The surface that the nanobody covered on its target, a bacterial four-helix bundle protein, was made mostly of helix, with a short loop at one edge. Exposed nonpolar side chains lay there among charged and polar ones.

Target sequence: MAQYEHLPIYKLTYDLLIRTMTATKDFPREYKYTLGQKMKDEIIELVVLIYKANSAVDKEQHIAMILERVQVIQLLMRLSHDMKILTRKHYAAIAEMTDSLARQAQGWQKSSGKRKPERDQVAANSGA

Starting nanobody sequence: QVQLQQSGGGLVQAGGSLRLSCAASGRTSRIDIRGWFRQAPGKEREFVGGIVLSLNFITYADSVRGRFTISRDDAKATVYLQMNSLKPEDTAVYYCATLQRPPGSGRFQFERIWGQGTQVTVSS

Structure prediction before any mutation:
């Protein structure tokens, strides 16, 4: 089993996609295939970003892109709620999930940013 | 902090057109929704249309779809609402709005900032 599939952020993003599919199922037709589809597409892109970040040696830039994408998703969810298309119950659940997602991505960013540089150790050993 | 300055509006006959402007100044974010809302006397403020700037994604309320158009001029930090085929029921105070996330927040805590409002009156 691939290591990234055990990440809490991956599971949360998958759960968010499922919740969003449920929430958009009953959107009026003129919004289902525009705003509703955009909401789902942005979450799918977030899954892709998580895969890329997990595979990268230098994760900081990729995790920053994850954080940015989460904010865009939060805006789309707020827009759907402002339009009275996304129910209050669905919006509250989704807002909690996206907030948790952002916290997890920030934690991942901090832990990856604390990786010690190997240059001093490698340079001393090889340059001698 | 962001500030929104609205312009345009006024009195127009049914079937006429107006263009509203919403210029942003101060601290802005590229991750933003610029929205248009309206409030008729004695009614709740209602969504008219909006643009998610980073996506260039535009959507409208059903009541204005096909008659109103949102556009942007990034050099002027301005979003426009072109209102065509105006009807008496479009009479309202129109507000533009943006969302602002407080610095350093990891939470879903957008704060809405409003423009000053612009009266639009459509006579029959």
């Amino acid at each position: 089993m691939a290591q990234y599939e055990h990440l809490p952020i991956y599971k949360l993003t998958y759960d968010l996609l499922i919740r969003t599919m449920t929430a958009t199922k009953d959107f009026p037709r003129e919004y289902k295939y525009t705003l509703g589809q955009k909401m789902k597409d942005e979450i799918i892109e977030l899954v892709v970003l998580i895969y890329k970040a997990n595979s990268a040696v230098d994760k900081e830039q990729h995790i920053a892109m994850i954080l940015e994408r989460v904010q865009v998703i939060q805006l789309l969810m707020r827009l759907s709620h402002d339009m009275k298309i996304l129910t209050r119950k669905h919006y509250a659940a989704i807002a909690e999930m996206t907030d948790s997602l952002a916290r997890q991505a920030q934690g991942w960013q901090k832990s990856s940013g604390k990786r010690k540089p190997e240059r001093d150790q490698v340079a001393a050993n090889s340059g001698a | 902090q962001v500030q929104l300055q609205q312009s345009g509006g006024g009195l127009v006959q049914a079937g006429g057109s107006l263009r509203l402007s919403c210029a942003a100044s101060g601290r802005t974010s590229r991750i933003d929704i610029r929205g248009w809302f309206r409030q008729a006397p004695g009614k709740e403020r209602e969504f008219v249309g909006g643009i998610v700037l980073s996506l260039n994604f535009i959507t409208y309320a059903d009541s204005v779809r096909g008659r109103f158009t949102i556009s942007r001029d990034d050099a002027k930090a301005t979003v426009y609402l072109q209102m065509n085929s105006l009807k008496p029921e479009d009479t309202a105070v129109y507000y533009c709005a943006t969302l602002q996330r407080p610095p350093g927040s990891g939470r879903f805590q957008f704060e809405r900032i409003w423009g000053q409002g612009t009266q639009v009156t459509v006579s029959s």

All structures and binding effects described here were computed from models of the interface, and none was measured. Residues are numbered sequentially along each chain, without an antibody numbering scheme. Each design was made from, and compared with, the best one so far, called the reference.

The first design carried F110W in CDR3, where the nanobody's Phe110 had rested against target Gln74 and Leu75. The result was a predicted gain in binding. Trp110 kept the contact with Leu75, reached Gln71 and formed a hydrogen bond with Gln74. An indole offers both a broad nonpolar face and an NH donor, which probably suited a place where leucine adjoins glutamine. This design became the reference.

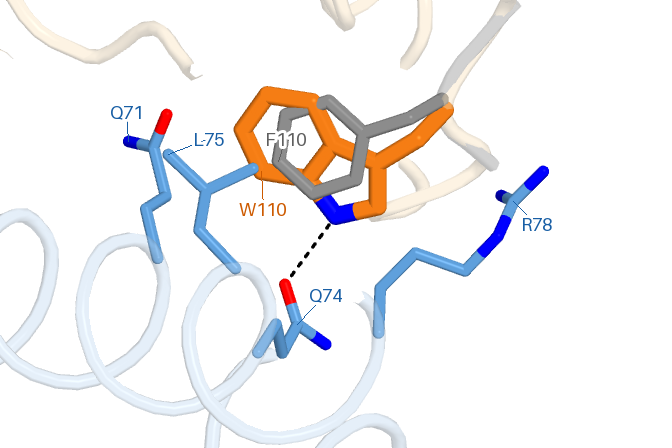
F110W beside target Gln71, Gln74, Leu75 and Arg78, with the old side chain in gray, the new one in orange and target residues in blue. The close-ups each come from a single predicted structure, whose polar contacts are dashed; the text goes by what most predictions agree on, which may be fewer bonds.

The next design combined D32E, F57Y, T59S and L99V. In CDR1, Asp32 had only grazed target Leu75. In CDR2, Phe57 had lain against Thr34, Leu35, Lys38 and Leu76, and Thr59 against Leu79 and Met83, while Leu99 in CDR3 had touched Leu75 and Arg78. The design was predicted to bind far worse. Glu32 remained peripheral, and Tyr57 touched Leu35 and Leu79 and hydrogen-bonded to the Leu35 backbone, giving up its other partners. Ser59 lost Leu79, and Val99 lost Leu75. Thinner nonpolar packing was a plausible cause, though no single mutation could be blamed.

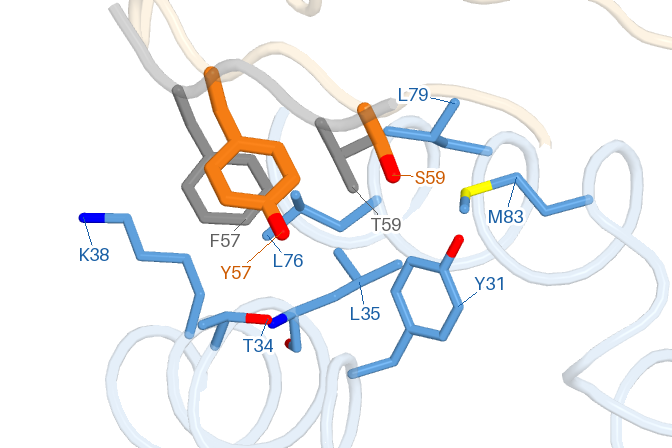
F57Y and T59S with target Tyr31, Thr34, Leu35, Lys38, Leu76, Leu79 and Met83.

R30K, L55F, T59V and L99F were then made together. Arg30 in CDR1 had formed a salt bridge with target Glu68, and Leu55 in CDR2 had sat among Lys38, Glu42, Val72 and Leu76. Thr59 and Leu99 had covered Leu79 and Met83, and Leu75 and Arg78, respectively. A large loss was predicted, and the nanobody could not be placed reliably. The added rings may have crowded sites that had accommodated leucine, but their effects could not be separated from the others.

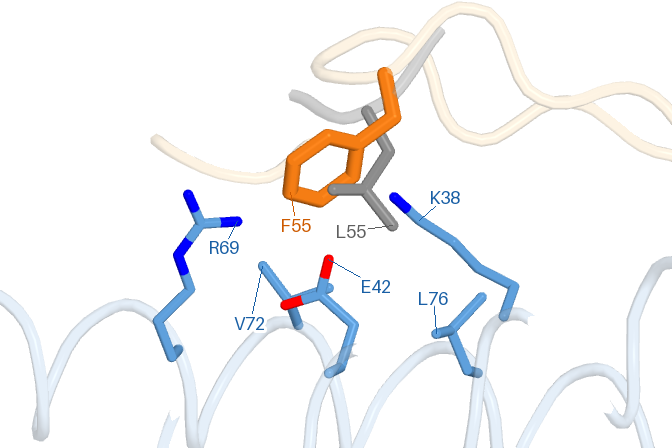
L55F with target Lys38, Glu42, Arg69, Val72 and Leu76.

D32G removed the side chain of Asp32, which had just brushed target Leu75. Predicted binding was essentially unchanged, and the reference was kept. Gly32 was similarly marginal to the interface, suggesting that the carboxylate had contributed little.

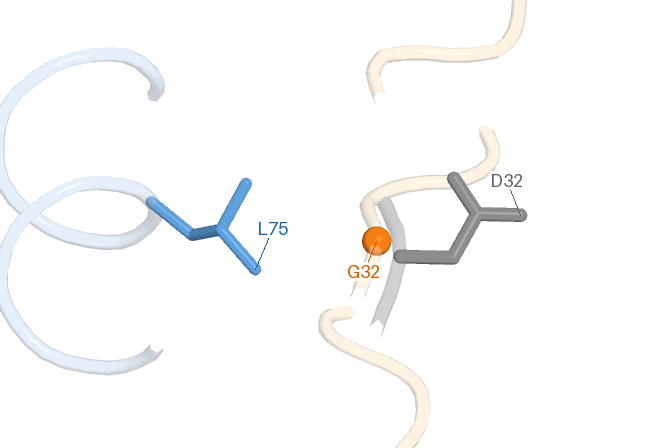
D32G near target Leu75.

At the neighboring CDR1 position, I33K replaced an isoleucine that had nestled against target Leu75 and Leu79. It was predicted to impair binding severely, and no dependable arrangement of the complex emerged. The likely reason was the cost of burying a charged amine against leucines, which could not compensate for its lost water.

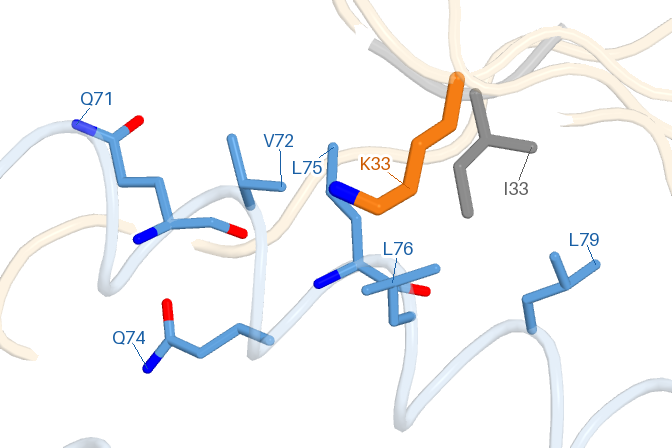
I33K, laid onto the earlier design's pose, with target Gln71, Val72, Gln74, Leu75, Leu76 and Leu79.

L55I changed the branching of the CDR2 leucine that had touched target Lys38, Glu42, Val72 and Leu76. This design was predicted to bind better and became the reference. Ile55 retained Lys38, Val72 and Leu76 but found no new partner, so the contacts did not explain the result. A side chain branched nearer the backbone may have fitted more snugly or steadied the loop.

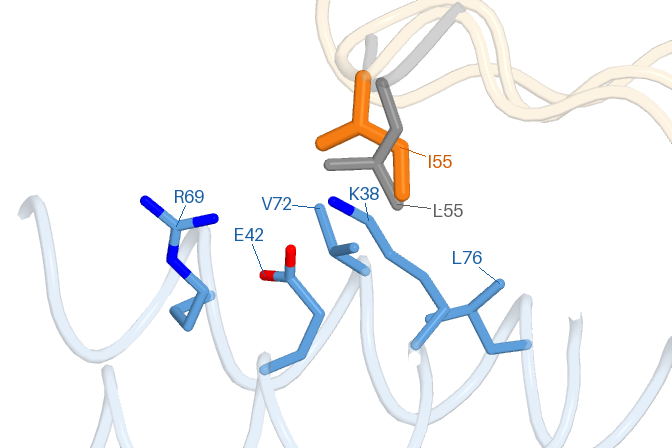
L55I with target Lys38, Glu42, Arg69, Val72 and Leu76.

Another design brought together I31E, R101E, F108M and W110F. Ile31 in CDR1 had touched target Gln71 and Val72. In CDR3, Arg101 had hydrogen-bonded to Gln71, Phe108 had touched Gln74 and Ala102, and Trp110 had spanned Gln71, Gln74 and Leu75, with a backbone hydrogen bond to Arg78. The predicted loss was large, and the binding geometry was left uncertain. Returning to Phe110 undid an earlier predicted gain, and the new glutamates may have been repelled by target Glu68, but the share of each mutation was unknown.

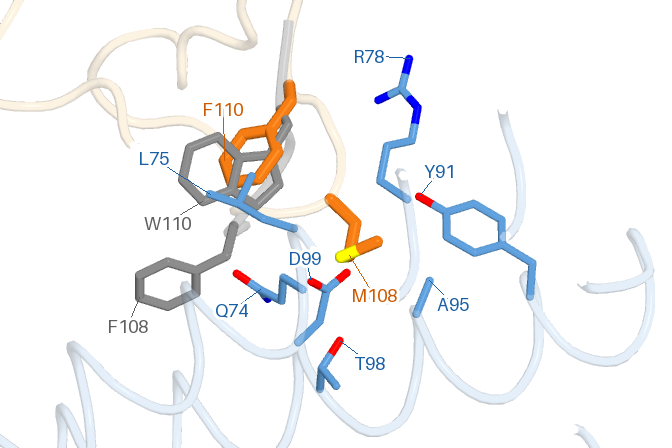
F108M and W110F, laid onto the earlier design's pose, with target Gln74, Leu75, Arg78, Tyr91, Ala95, Thr98 and Asp99.

I31V, I33A, I55P and F57W altered CDR1 and CDR2 at once. Ile31, Ile33 and Ile55 had between them covered target Lys38, Gln71, Val72, Leu75, Leu76 and Leu79, while Phe57 had touched Thr34, Leu35, Lys38, Leu76 and Leu79. The combination was predicted to impair binding greatly, and it yielded no trustworthy model of the complex. Smaller side chains could have left cavities, proline could have distorted the loop, or tryptophan could have been too bulky.

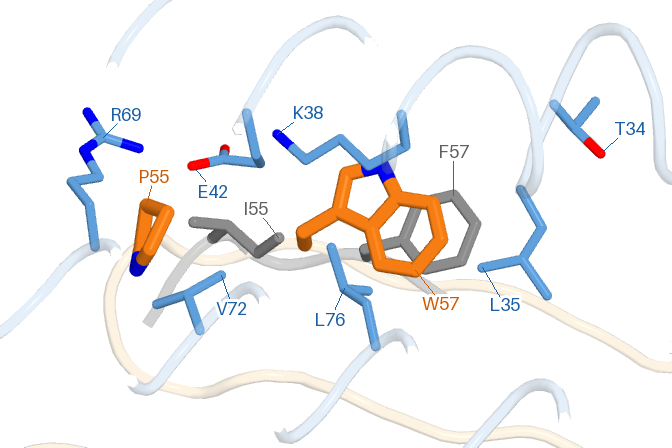
F57W and I55P with target Thr34, Leu35, Lys38, Glu42, Arg69, Val72 and Leu76.

The following design contained I31L, T59L, F108Y and R112Q. Ile31 had contacted target Gln71 and Val72, Thr59 had contacted Leu79 and Met83, and Phe108 had contacted Gln74 and Ala102. Arg112 in CDR3 had formed a salt bridge with Asp82 while lying near the like-charged Arg78. Much worse binding was predicted, again without a well-defined placement. Altered side-chain shapes or the missing salt bridge might have mattered, but the cause remained unresolved.

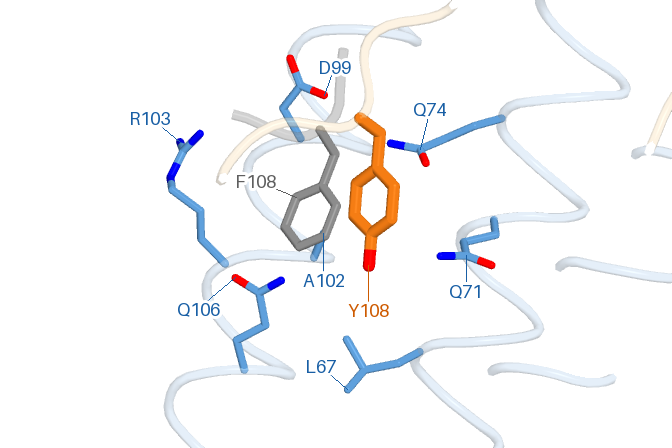
F108Y with target Leu67, Gln71, Gln74, Asp99, Ala102, Arg103 and Gln106.

F57L, made alone, replaced the CDR2 ring that had lain against target Thr34, Leu35, Lys38, Leu76 and Leu79. It brought a large predicted loss. Leu57 made only glancing contact with Leu35, Lys38 and Leu76, and a backbone hydrogen bond between framework Asp62 and target Tyr31 disappeared. Nonpolar character alone was apparently insufficient, since leucine lacked the reach and flat face of the ring.

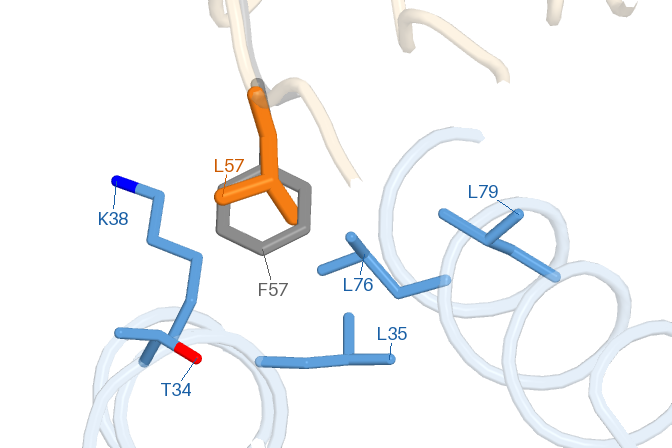
F57L with target Thr34, Leu35, Lys38, Leu76 and Leu79.

R34M changed a CDR1 arginine that had made no consistent contact with the target. The design was predicted to bind much worse. Met34 made no lasting contact either, but the nanobody shifted. Its Val52 reached target Leu75, Arg101 bonded to Gln74 and Phe108 touched Ala92, while contacts of Phe37 with Asp82, Arg65 with Glu30 and Leu99 with Leu75 were lost. Arg34 may have acted indirectly, by supporting the shape of the binding loops.

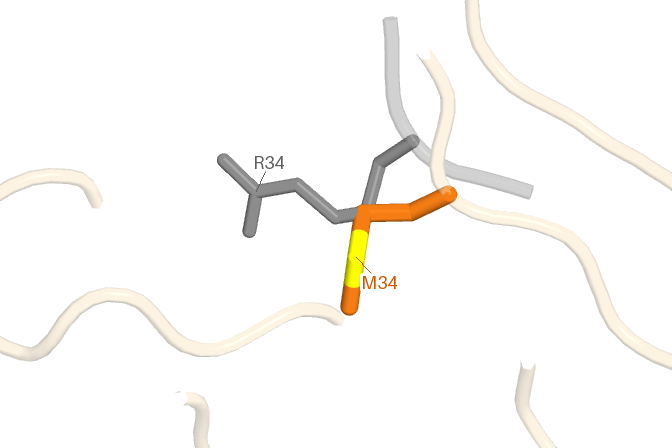
R34M, with no target residue close enough to be drawn.

S54K lengthened a CDR2 serine that had scarcely reached target Val72. Predicted binding stayed about the same, and the reference stood. Lys54 leaned against Val72 and formed a salt bridge with Glu68, but the nanobody moved, separating its Arg65 from target Glu30 and breaking the hydrogen bond from Arg101 to Gln71. These changes may have canceled, and exposed salt bridges often contribute little because water competes for both charges.

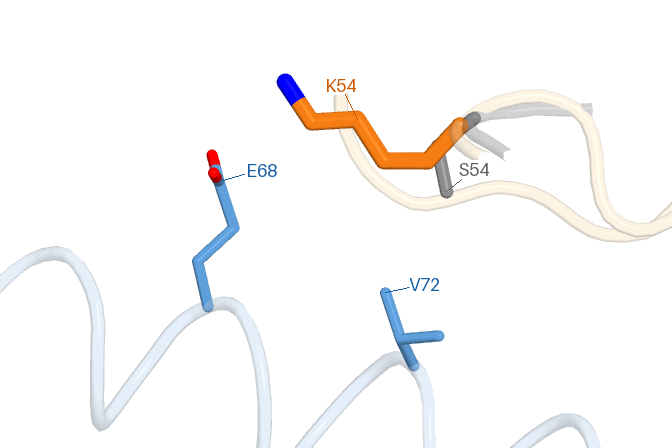
S54K with target Glu68 and Val72.

W110L exchanged the CDR3 indole, which had covered target Gln71, Gln74 and Leu75, for an aliphatic side chain. A large loss was predicted. Leu110 touched Leu75 and Arg78, but both glutamines were out of reach and the hydrogen bonds to Gln74 and Arg78 were gone. Framework Phe37 also lost target Asp82. Together with the comparison to phenylalanine, this suggested that the site rewarded a broad ring able to donate a hydrogen bond.

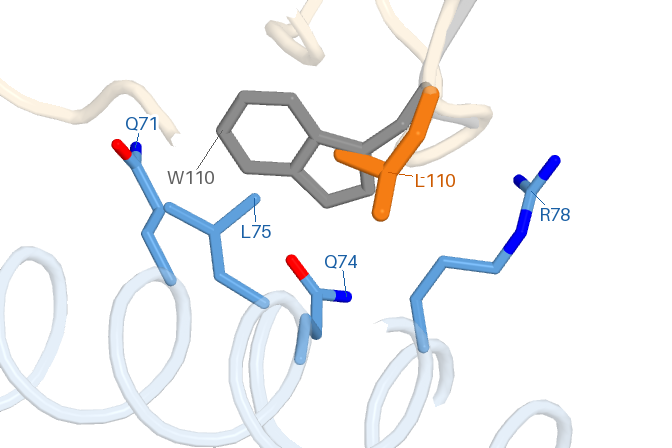
W110L with target Gln71, Gln74, Leu75 and Arg78.

L99S put a small polar residue in CDR3 where leucine had pressed against target Leu75 and Arg78. It was predicted to impair binding. Ser99 hardly reached either partner, probably leaving a gap over Leu75. The Arg65 and Arg101 contacts lost with S54K were lost here too, but their earlier loss without a net penalty made them a less likely explanation.

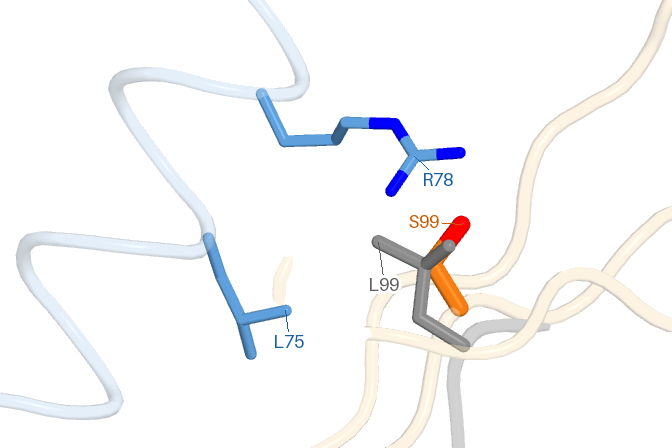
L99S with target Leu75 and Arg78.

R30G removed the CDR1 arginine that had paired with target Glu68. The design was predicted to bind worse. Gly30 had no persistent contact with the target, so the missing salt bridge was the simplest explanation, although glycine may also have loosened the loop.

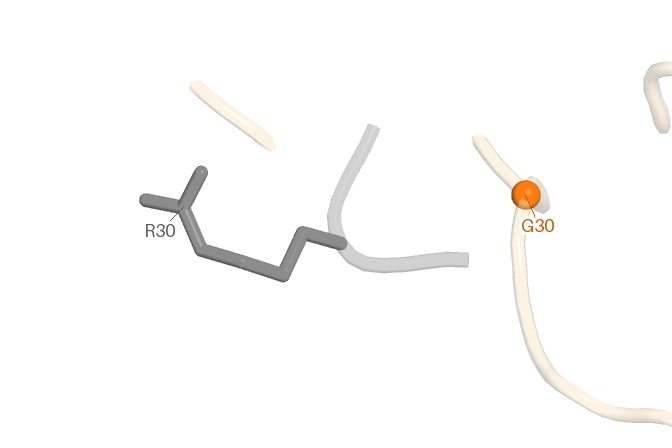
R30G, with the old binder laid onto the new pose and no target residue close enough to be drawn.

D32G and S54K were then combined with P103S and R112W. Asp32 and Ser54 had only skimmed target Leu75 and Val72, respectively, and Pro103 in CDR3 had made no regular contact. Arg112 had paired with Asp82 close to Arg78. The combination was predicted to improve binding and became the reference. Gly32 stayed peripheral and Ser103 stayed clear of the target, while Lys54 touched Val72 and formed a salt bridge with Glu68. Trp112 hydrogen-bonded to Asp82, although Phe37 lost that residue and Thr59 lost Leu79. Keeping a bond to Asp82 without a positive charge beside Arg78 may have helped. However, D32G and S54K had each been neutral alone and the other mutations were never isolated, so the credit belonged to the combination.

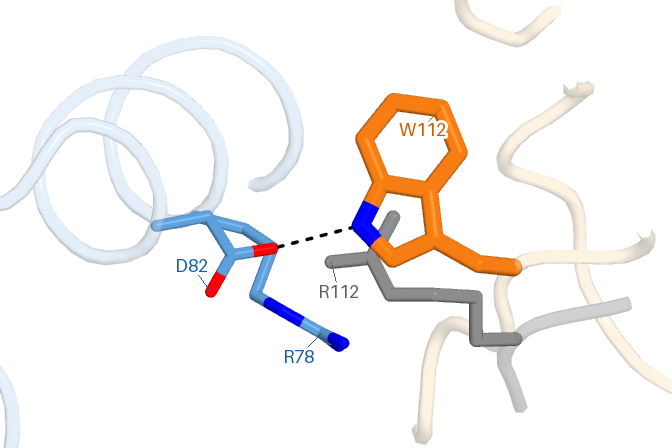
R112W with target Arg78 and Asp82.

This last design was the best overall. It carried D32G, S54K, L55I, P103S, F110W and R112W, had a confidently modeled interface, and was predicted to bind far better than the starting nanobody.

Final nanobody sequence: QVQLQQSGGGLVQAGGSLRLSCAASGRTSRIGIRGWFRQAPGKEREFVGGIVLKINFITYADSVRGRFTISRDDAKATVYLQMNSLKPEDTAVYYCATLQRPSGSGRFQWEWIWGQGTQVTVSS

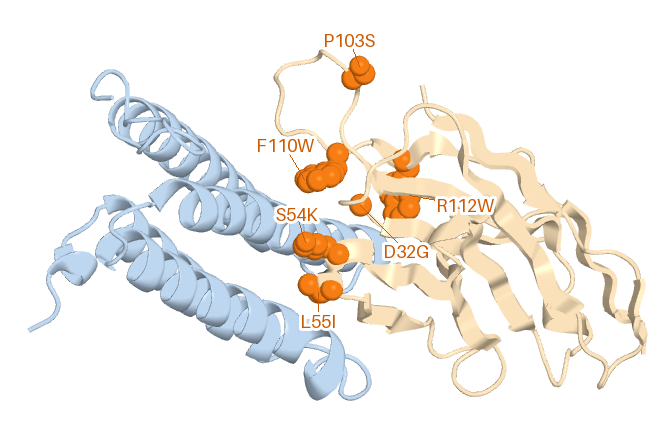
The whole final complex, with the target in pale blue, the nanobody in pale orange and side chains that differ from the start as orange spheres.

The predictions favored close nonpolar coverage of target Leu35, Val72, Leu75, Leu76 and Leu79. On the nanobody, this meant isoleucine at 33 and 55, phenylalanine at 57, leucine at 99, and tryptophan at 110, where it could also bond to target Gln74. At the polar rim they favored Arg30 opposite target Glu68 and, within the final combination, Lys54 toward the same glutamate and a neutral hydrogen-bond donor at 112 toward Asp82. Position 32 tolerated losing its side chain, whereas Arg34 was best retained despite making no steady contact. The predictions argued against a charge at 33, smaller side chains at 57, 99 or 110, and changing several closely packed positions at once.